# Designing a minibinder against a Micromonosporaceae chorismate mutase

This site on chorismate mutase from Micromonosporaceae mixes two kinds of chemistry. Its helices expose leucines, which offer nonpolar surface, among arginines, which are costly to cover without a polar partner. An adjoining loop presents backbone groups available for hydrogen bonding. A binder, here a helical miniprotein of 70 residues, has to accommodate all of these at once.

Target sequence: MTTTALTGTNDGLNGTGTREEGAAEQIIDLRARIDEIDAALISLWKERAAISQRVGATRVASGGTRLVLSREREILDRFRNELGADGTQLALLILRAGRGALGTSAAAE

Starting binder: LIEEAARLIKRIPSMTADEAEREAKEIIAAFDEKIRRGEPTPEEIEEFNRYADELADLIYEKIAEEERQQ

Computed backbone of the complex, before any changes:
């Protein structure tokens, strides 16, 4: 049990008053959790993009267009409803990723 | 229909997002019907999908732009 002695050395009062535990320790824990969330977001982004591209390829192979605008607009609206204008921006990027590399090349005819 | 999509792409800067989306939906639905009937070649389907991808990109960018200006 070596961790208890180290966690108590500088966490009394960080000059902020009467808190029970050191704010520095809580910040360390919160940052660790944020790092985990960031890794998960990146992983899910990549997975979503890959699945979306496969759905599009499957649609073309089965006799349809690659994308369905009404469906993509539903996704955009969902992100906007949950996250506001930032959600709209995020959905734009996510939907572009789901189309693959052509999203940034307007002259790819 | 492929030429219709190309012409719409050129007109989007002068349209609202709602107008562009409405026209794009009509064009895509019409092409989807041709696919269902077996009329376009695989090459034509691929070409149309490139235009449809560009339409979607431009429309969503216009939606975002209009939102910022509101």
């Amino acid at each position: 049990m070596t961790t208890t002695a180290l966690t108590g050395t500088n966490d009394g009062l960080n000059g902020t008053g009467t808190r029970e535990e050191g704010a520095a320790e809580q910040i360390i824990d919160l940052r660790a959790r944020i790092d985990e969330i960031d890794a998960a977001l990146i992983s899910l982004w990549k997975e979503r993009a890959a699945i979306s591209q496969r759905v599009g390829a499957t649609r073309v192979a089965s006799g349809g267009t690659r994308l369905v605008l009404s469906r993509e607009r539903e996704i955009l609206d969902r992100f906007r409803n949950e996250l506001g204008a930032d959600g709209t921006q995020l959905a734009l990027l996510i939907l572009r990723a789901g189309r693959g590399a052509l999203g940034t090349s307007a002259a790819a005819e | 229909l492929i030429e219709e999509a190309a012409r719409l792409i050129k007109r989007i800067p002068s349209m609202t997002a709602d107008e562009a989306e409405r026209e794009a939906k009509e064009i895509i639905a019409a092409f989807d019907e041709k696919i269902r009937r077996g009329e376009p070649t695989p090459e034509e389907i691929e070409e149309f999908n490139r235009y449809a991808d560009e339409l979607a990109d431009l429309i969503y960018e216009k939606i975002a732009e209009e939102e910022r200006q509101q």

In the starting design, helix 2 of the binder runs from the target's Arg73, past Leu69, to the target loop spanning Gly63 to Leu67. Helix 3 also meets that loop, then continues across the target's helices, placing acidic side chains against Arg66, Arg99, Arg96 and Arg80.

All structures and effects on binding described here are computed predictions, not laboratory measurements. Each variant is made from, and compared with, the template, meaning the best design up to that point.

## 1. Lys25Leu

Lys25Leu, in helix 2, ranks about level with the template and is not kept. Both lysine and leucine rest against the target's Leu69, so the hydrocarbon stem of lysine may already supply much of what leucine offers here. Elsewhere, the binder's Asn49 loses its packing against the target's Thr65.

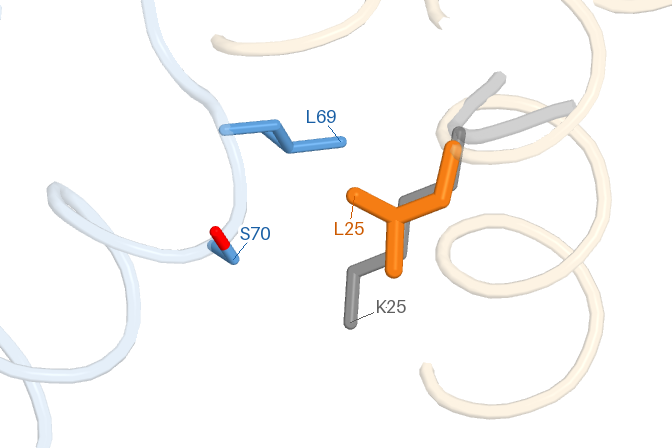
Lys25Leu beside the target's Leu69 and Ser70, with the old side chain in gray, the new one in orange and target residues in blue. Throughout, dashed lines are the polar contacts of just the one model drawn; the text goes by what most predictions agree on, which may be fewer bonds.

## 2. Ala52Leu

The helix 3 substitution Ala52Leu is expected to leave affinity essentially unchanged. Alanine only grazes the target's Leu67, whereas leucine lies against both Thr65 and Leu67, and the binder's Asn49 gains a backbone hydrogen bond to the target's Arg66. The contacts do not explain why this fuller fit brings no advantage. The template stays as it is.

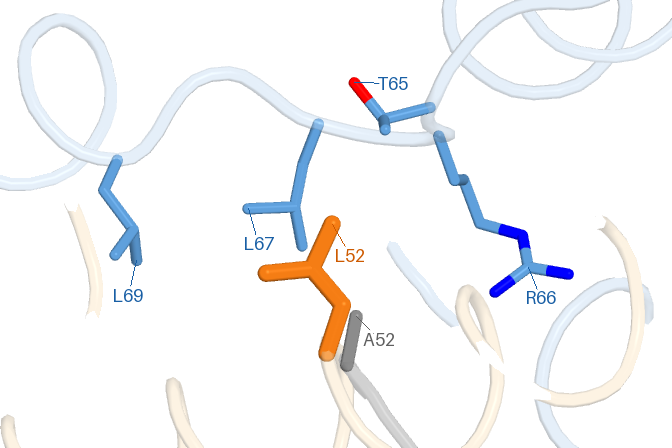
Ala52Leu with the target's Thr65, Arg66, Leu67 and Leu69.

## 3. Lys25Met

With Lys25Met in helix 2, the ranking hardly moves, and the template is retained. Methionine keeps the contact with the target's Leu69 and extends it to Ser70. The binder's Asp53 gains a salt bridge to the target's Arg99, while its Asn49 and Glu61 stop packing against the target's Thr65 and Leu92, respectively. These gains and losses may cancel.

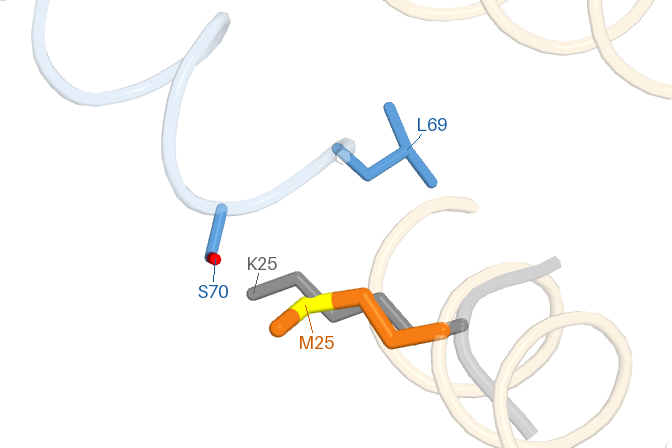
Lys25Met next to the target's Leu69 and Ser70.

## 4. Arg50Leu

Arg50Leu, in helix 3, makes no appreciable difference to predicted affinity. The original arginine just brushes the target's Arg66, and leucine settles against the target's Ala106 instead. Removing a positive charge near an arginine could help in principle, but any benefit may be offset as the binder's Asn49 loses its packing against the target's Thr65. The substitution is left out.

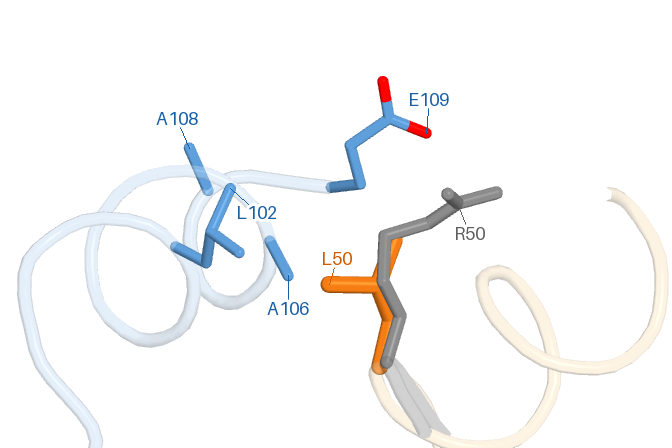
Arg50Leu with the target's Leu102, Ala106, Ala108 and Glu109.

## 5. Arg37Ala

The variant carrying Arg37Ala in helix 2 ranks alongside the template and does not replace it. Neither side chain makes a lasting contact with the target, which suggests that this position contributes little to the interface.

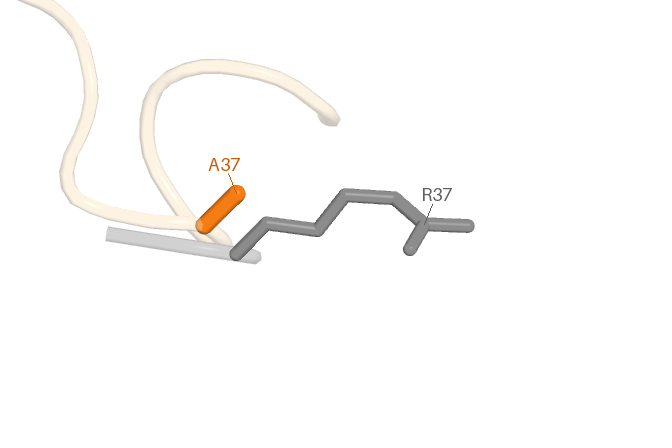
Arg37Ala, with no target residue near enough to be drawn.

## 6. Arg50Trp and Ala56Val

Together, Arg50Trp and Ala56Val in helix 3 are expected to reduce affinity, and neither is kept. In the template, Arg50 skims the target's Arg66, and Ala56 sits in light contact with the target's Leu67, Leu69, Glu72 and Arg99. The variant cannot be placed reliably on the target, so there are no new contacts to compare. Branched valine may crowd the space around position 56, or the bulky tryptophan may be responsible, but the two effects cannot be separated.

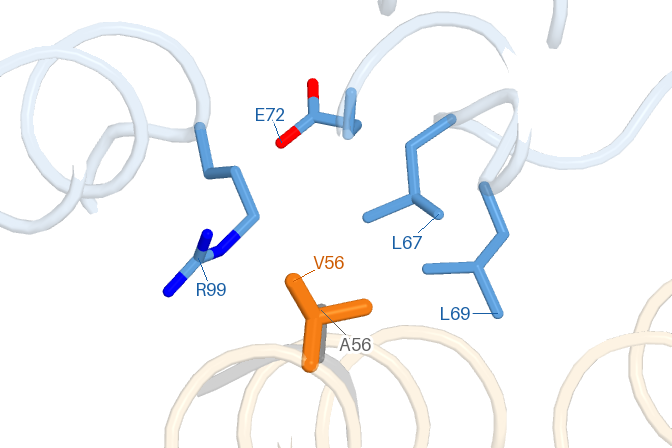
Ala56Val among the target's Leu67, Leu69, Glu72 and Arg99.

## 7. Tyr60Met

Tyr60Met, in helix 3, is expected to enhance affinity, and this variant becomes the template. Tyrosine contacts the target's Leu69, Glu72, Leu76, Leu92 and Leu95 and hydrogen-bonds to Glu72. Methionine gives up that bond and lies against the target's Glu72, Arg73 and Leu76. The binder's Ala56 now rests on the target's Leu67, although its Ile28 leaves the target's Leu69.

A slimmer, flexible side chain plausibly lets helix 3 seat more comfortably than a rigid ring does. A residue that touches more of the target does not necessarily make a better design.

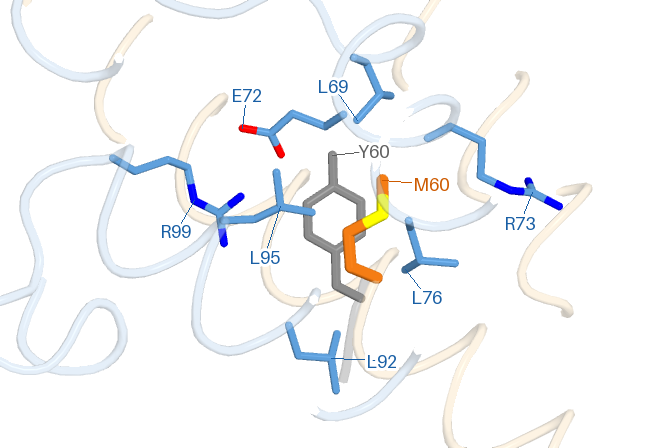
Tyr60Met with the target's Leu69, Glu72, Arg73, Leu76, Leu92, Leu95 and Arg99.

## 8. Asp57Tyr

Placing Asp57Tyr in helix 3 gives a variant that ranks lower than the template. Aspartate lies against the target's Arg96 and forms salt bridges with both Arg96 and Arg99, whereas the tyrosine variant has no dependable binding arrangement. A large neutral ring probably cannot stand in for a compact carboxylate shared between positive charges. Asp57 stays.

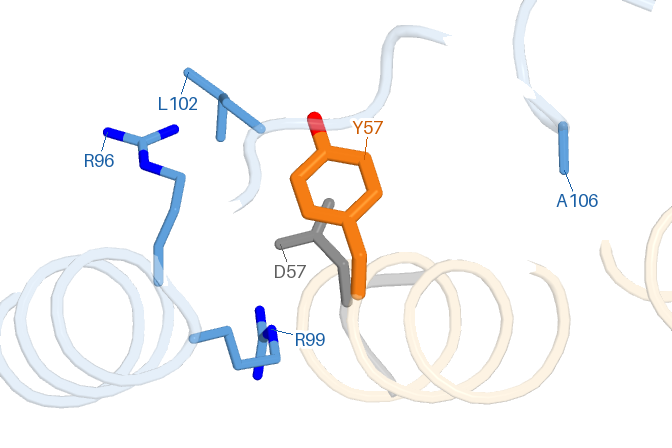
Asp57Tyr near the target's Arg96, Arg99, Leu102 and Ala106.

## 9. Lys25Leu and Ala52Leu

Combining Lys25Leu in helix 2 with Ala52Leu in helix 3 yields a variant that ranks higher, and both join Met60 in the template. Position 25 shifts from the target's Ser70 to Leu69, and position 52 goes from a glancing contact with the target's Leu67 to packing against Thr65 and Leu67.

The surrounding interface adjusts as well. The binder's Ile28 returns to the target's Leu69, its Asn49 hydrogen-bonds to the backbone of the target's Gly64, and its Met60 reaches the target's Leu95. In exchange, the binder's Asp32 loses its hydrogen bond and packing with the target's Thr65, and its Ile35 leaves the target's Gly63.

Each leucine is neutral alone in the starting design. The benefit may therefore depend on having both, on the presence of Met60, or on all three together.

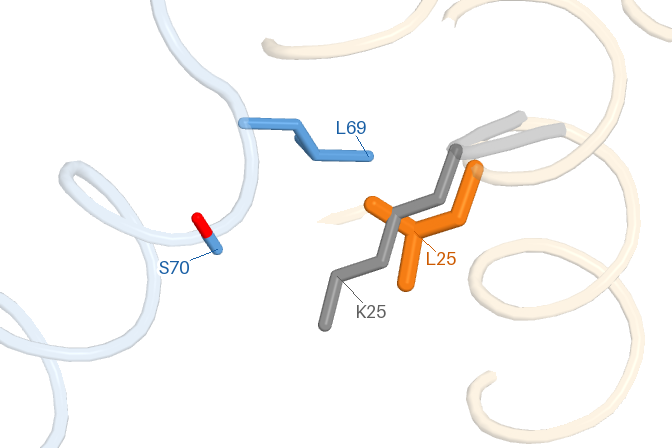
Lys25Leu alongside the target's Leu69 and Ser70.

## 10. Ile63Tyr

Ile63Tyr, in helix 3, is expected to reduce affinity sharply and is discarded. The binder's isoleucine fits against the target's Arg73 and Leu76, but with tyrosine the prediction does not settle on a trustworthy complex. The longer, rigid aromatic side chain may simply lack room there.

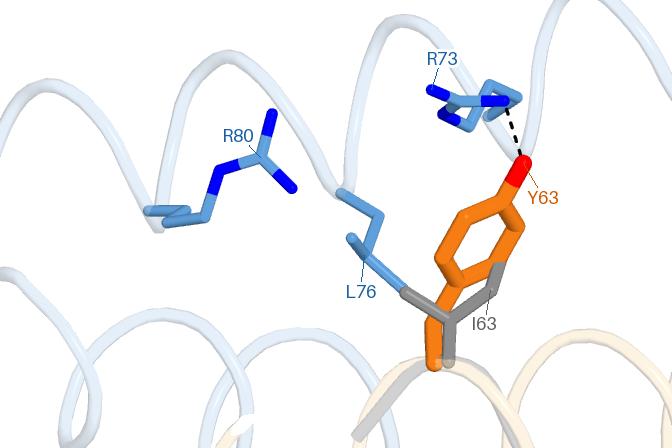
Ile63Tyr with the target's Arg73, Leu76 and Arg80.

## 11. Glu21Ala

With Glu21Ala in helix 2, the design ranks far lower, so the template keeps its glutamate. Glu21 lies along the target's Arg73 and forms a salt bridge with it. Alanine has neither the charge nor the reach for this, and the binder's position on the target becomes uncertain. The ion pair appears to be an important anchor for helix 2.

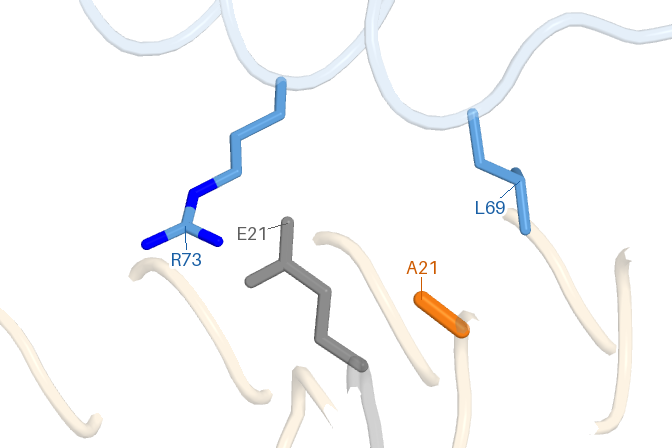
Glu21Ala beside the target's Leu69 and Arg73.

## 12. Pro40Ala

Pro40Ala, in the loop between helices 2 and 3, leaves predicted affinity about the same and is not adopted. Neither residue engages the target consistently. The binder's Asn49 loses a backbone hydrogen bond to the target's Arg66, and its Asp53 no longer packs against that arginine, yet neither loss shows in the ranking.

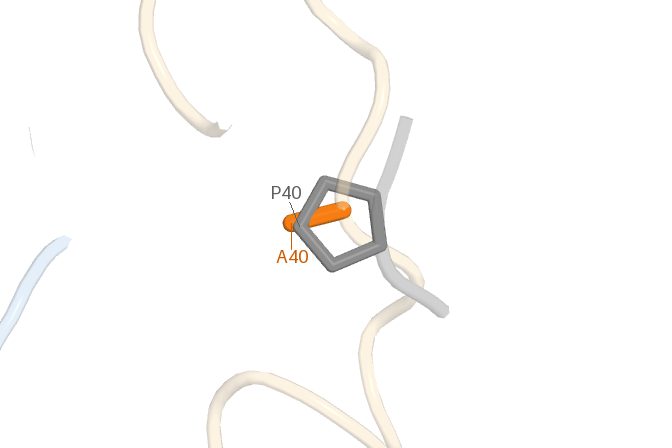
Pro40Ala, with no target residue within drawing distance.

## 13. Leu25Phe

The helix 2 substitution Leu25Phe ranks lower, and leucine remains. Phenylalanine preserves the contact with the target's Leu69 and adds Ser70, while the binder's Asp53 loses its packing against the target's Arg66. Methionine reaches the same two residues without penalty in variant 3, though on an earlier template. The bulk or rigidity of the ring may be the difficulty, but the contacts alone do not establish this.

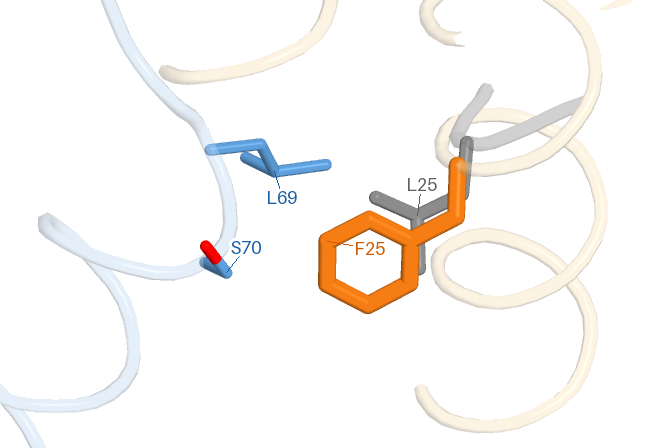
Leu25Phe with the target's Leu69 and Ser70.

## 14. Asp32Glu

Asp32Glu, in helix 2, is expected to enhance affinity and enters the template. Since variant 9, the aspartate has had only marginal contact with the target's Thr65. Glutamate both hydrogen-bonds to that threonine and packs against it, with no other contact changing. The charge is the same, so the gain most likely comes from the extra methylene group, which carries the carboxylate within reach of the target loop.

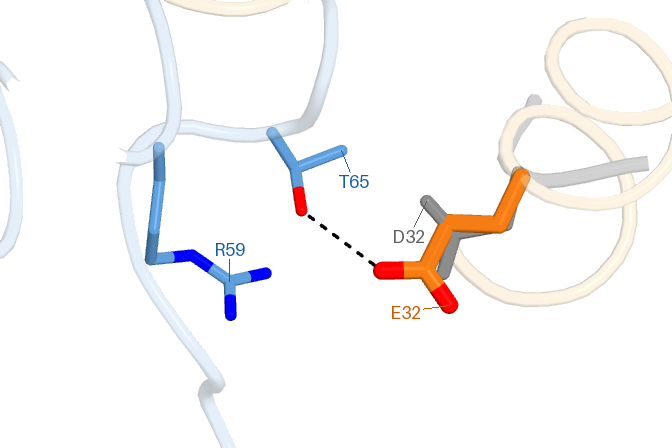
Asp32Glu near the target's Arg59 and Thr65.

## 15. Ile28Tyr and Met60Arg

A variant with Ile28Tyr in helix 2 and Met60Arg in helix 3 ranks far lower, and both are dropped. Where isoleucine touches the target's Leu69, tyrosine also covers Thr65 and Val68 and hydrogen-bonds to Thr65. The binder's Glu32 loses its hold on that threonine, and its Asn49 loses a backbone hydrogen bond to the target's Arg66, although its Leu52 gains contact with the target's Leu69.

At position 60, arginine trades methionine's contacts with the target's Glu72, Arg73, Leu76 and Leu95 for Leu92, and brings its charge close to the target's Arg96. Charge repulsion and competition for Thr65 are both plausible causes, and neither substitution is tested alone.

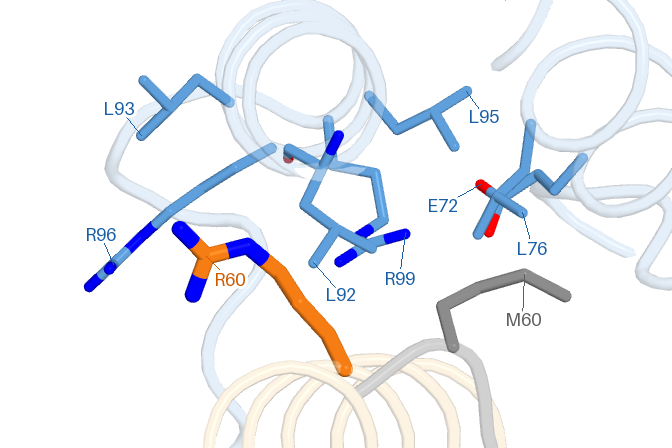
Met60Arg among the target's Glu72, Leu76, Leu92, Leu93, Leu95, Arg96 and Arg99.

## 16. Asp53Arg and Glu61Ile

Pairing Asp53Arg with Glu61Ile, both in helix 3, is expected to reduce affinity, so the template is unchanged. The two acids form salt bridges with the target's Arg66 and Arg96, respectively. The new arginine still lies against Arg66 and hydrogen-bonds to the target backbone at Arg99 and Gly100, while isoleucine scarcely reaches the target's Leu92 and Arg96.

The binder's Met60 gains contact with the target's Leu69, but its Glu21 and Asp57 lose packing against the target's Arg73 and Arg96, and its Asn49 loses a backbone hydrogen bond to the target's Arg66. Poorer charge complementarity is a reasonable explanation, though each substitution's share is unknown.

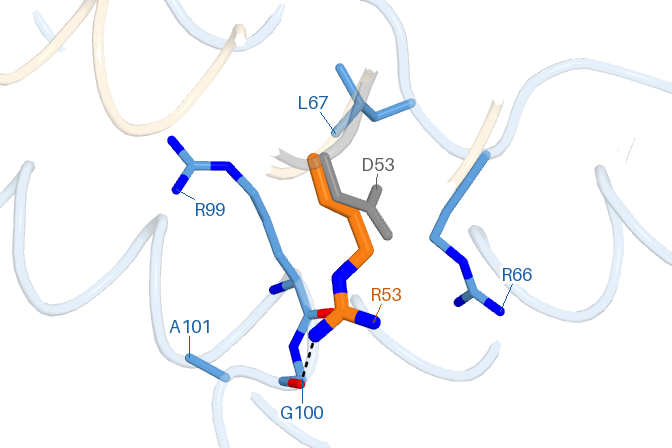
Asp53Arg with the target's Arg66, Leu67, Arg99, Gly100 and Ala101.

## 17. Ile35Val

Ile35Val, in helix 2, ranks lower than the template and is not retained. Isoleucine rests on the target's Gly64, whereas valine, one carbon smaller, only skims Gly63 and Gly64. Glycine has no side chain to meet a partner halfway, so the binder probably has to supply the full reach.

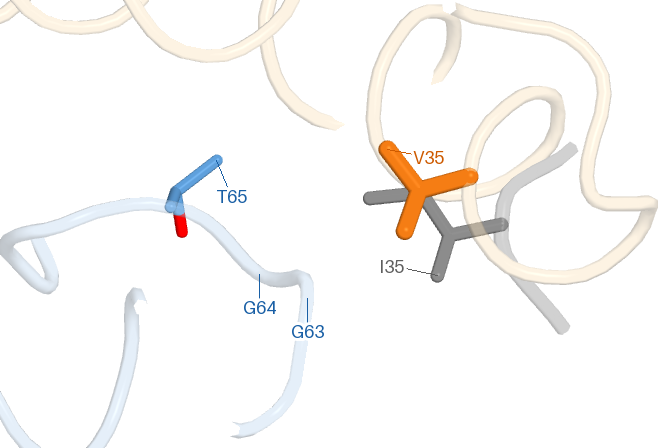
Ile35Val beside the target's Gly63, Gly64 and Thr65.

## 18. Glu32Met

Introducing Glu32Met in helix 2 is expected to reduce affinity substantially, and glutamate stays. Methionine lies against the target's Gly64 and Thr65 but lacks glutamate's hydrogen bond to Thr65. Nearby, the binder's Phe48 leaves that threonine, its Asn49 loses the hydrogen bond to the backbone of the target's Gly64, and its Asp53 shifts its packing from the target's Arg66 to Arg99. Taken with variant 14, this suggests that position 32 needs a polar tip as well as length.

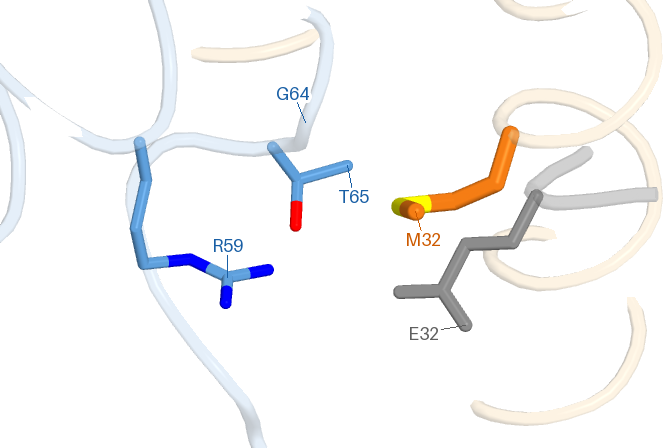
Glu32Met with the target's Arg59, Gly64 and Thr65.

## The resulting design

The best design overall is variant 14, which carries Lys25Leu, Asp32Glu, Ala52Leu and Tyr60Met. It ranks far higher than the starting binder, and its interface is predicted with confidence.

Final binder: LIEEAARLIKRIPSMTADEAEREALEIIAAFEEKIRRGEPTPEEIEEFNRYLDELADLIMEKIAEEERQQ

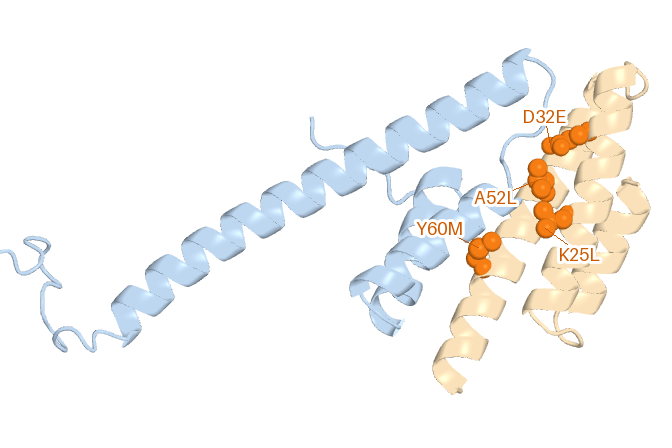
The whole final complex, with the target in pale blue, the binder in pale orange and the side chains that differ from the start as orange spheres.

## What this target wants from a binder

The predictions favor acidic side chains opposite the target's arginines. The binder's Glu21 pairs with the target's Arg73, and its Asp57 with the target's Arg96 and Arg99, and single substitutions support the importance of each. The binder's Asp53 and Glu61 pair with the target's Arg66 and Arg96, though they are tested only together.

Among these charges, the predictions favor medium-sized, nonaromatic hydrophobic residues. The binder's Met60 and Ile63 cover the target helix around Arg73 and Leu76. Its Leu25 and Leu52, which help as a pair in the presence of Met60, join Ile28 in covering the target's Thr65, Leu67 and Leu69. At the target loop, reach appears to matter: the preferred binder residues are glutamate at 32, which hydrogen-bonds to the target's Thr65, and isoleucine at 35, which meets the target's Gly64. The binder's Phe48 and Asn49 also hold this loop, but no alternatives to them are tested.

The predictions argue against removing the interface acids, shortening Ile35, or placing aromatic rings at binder positions 25, 57, 60 and 63. Paired substitutions give more tentative warnings against arginine at binder positions 53 and 60 and against added bulk at 28, 50 and 56. Changes away from the interface, as at binder positions 37 and 40, are expected to do little for affinity.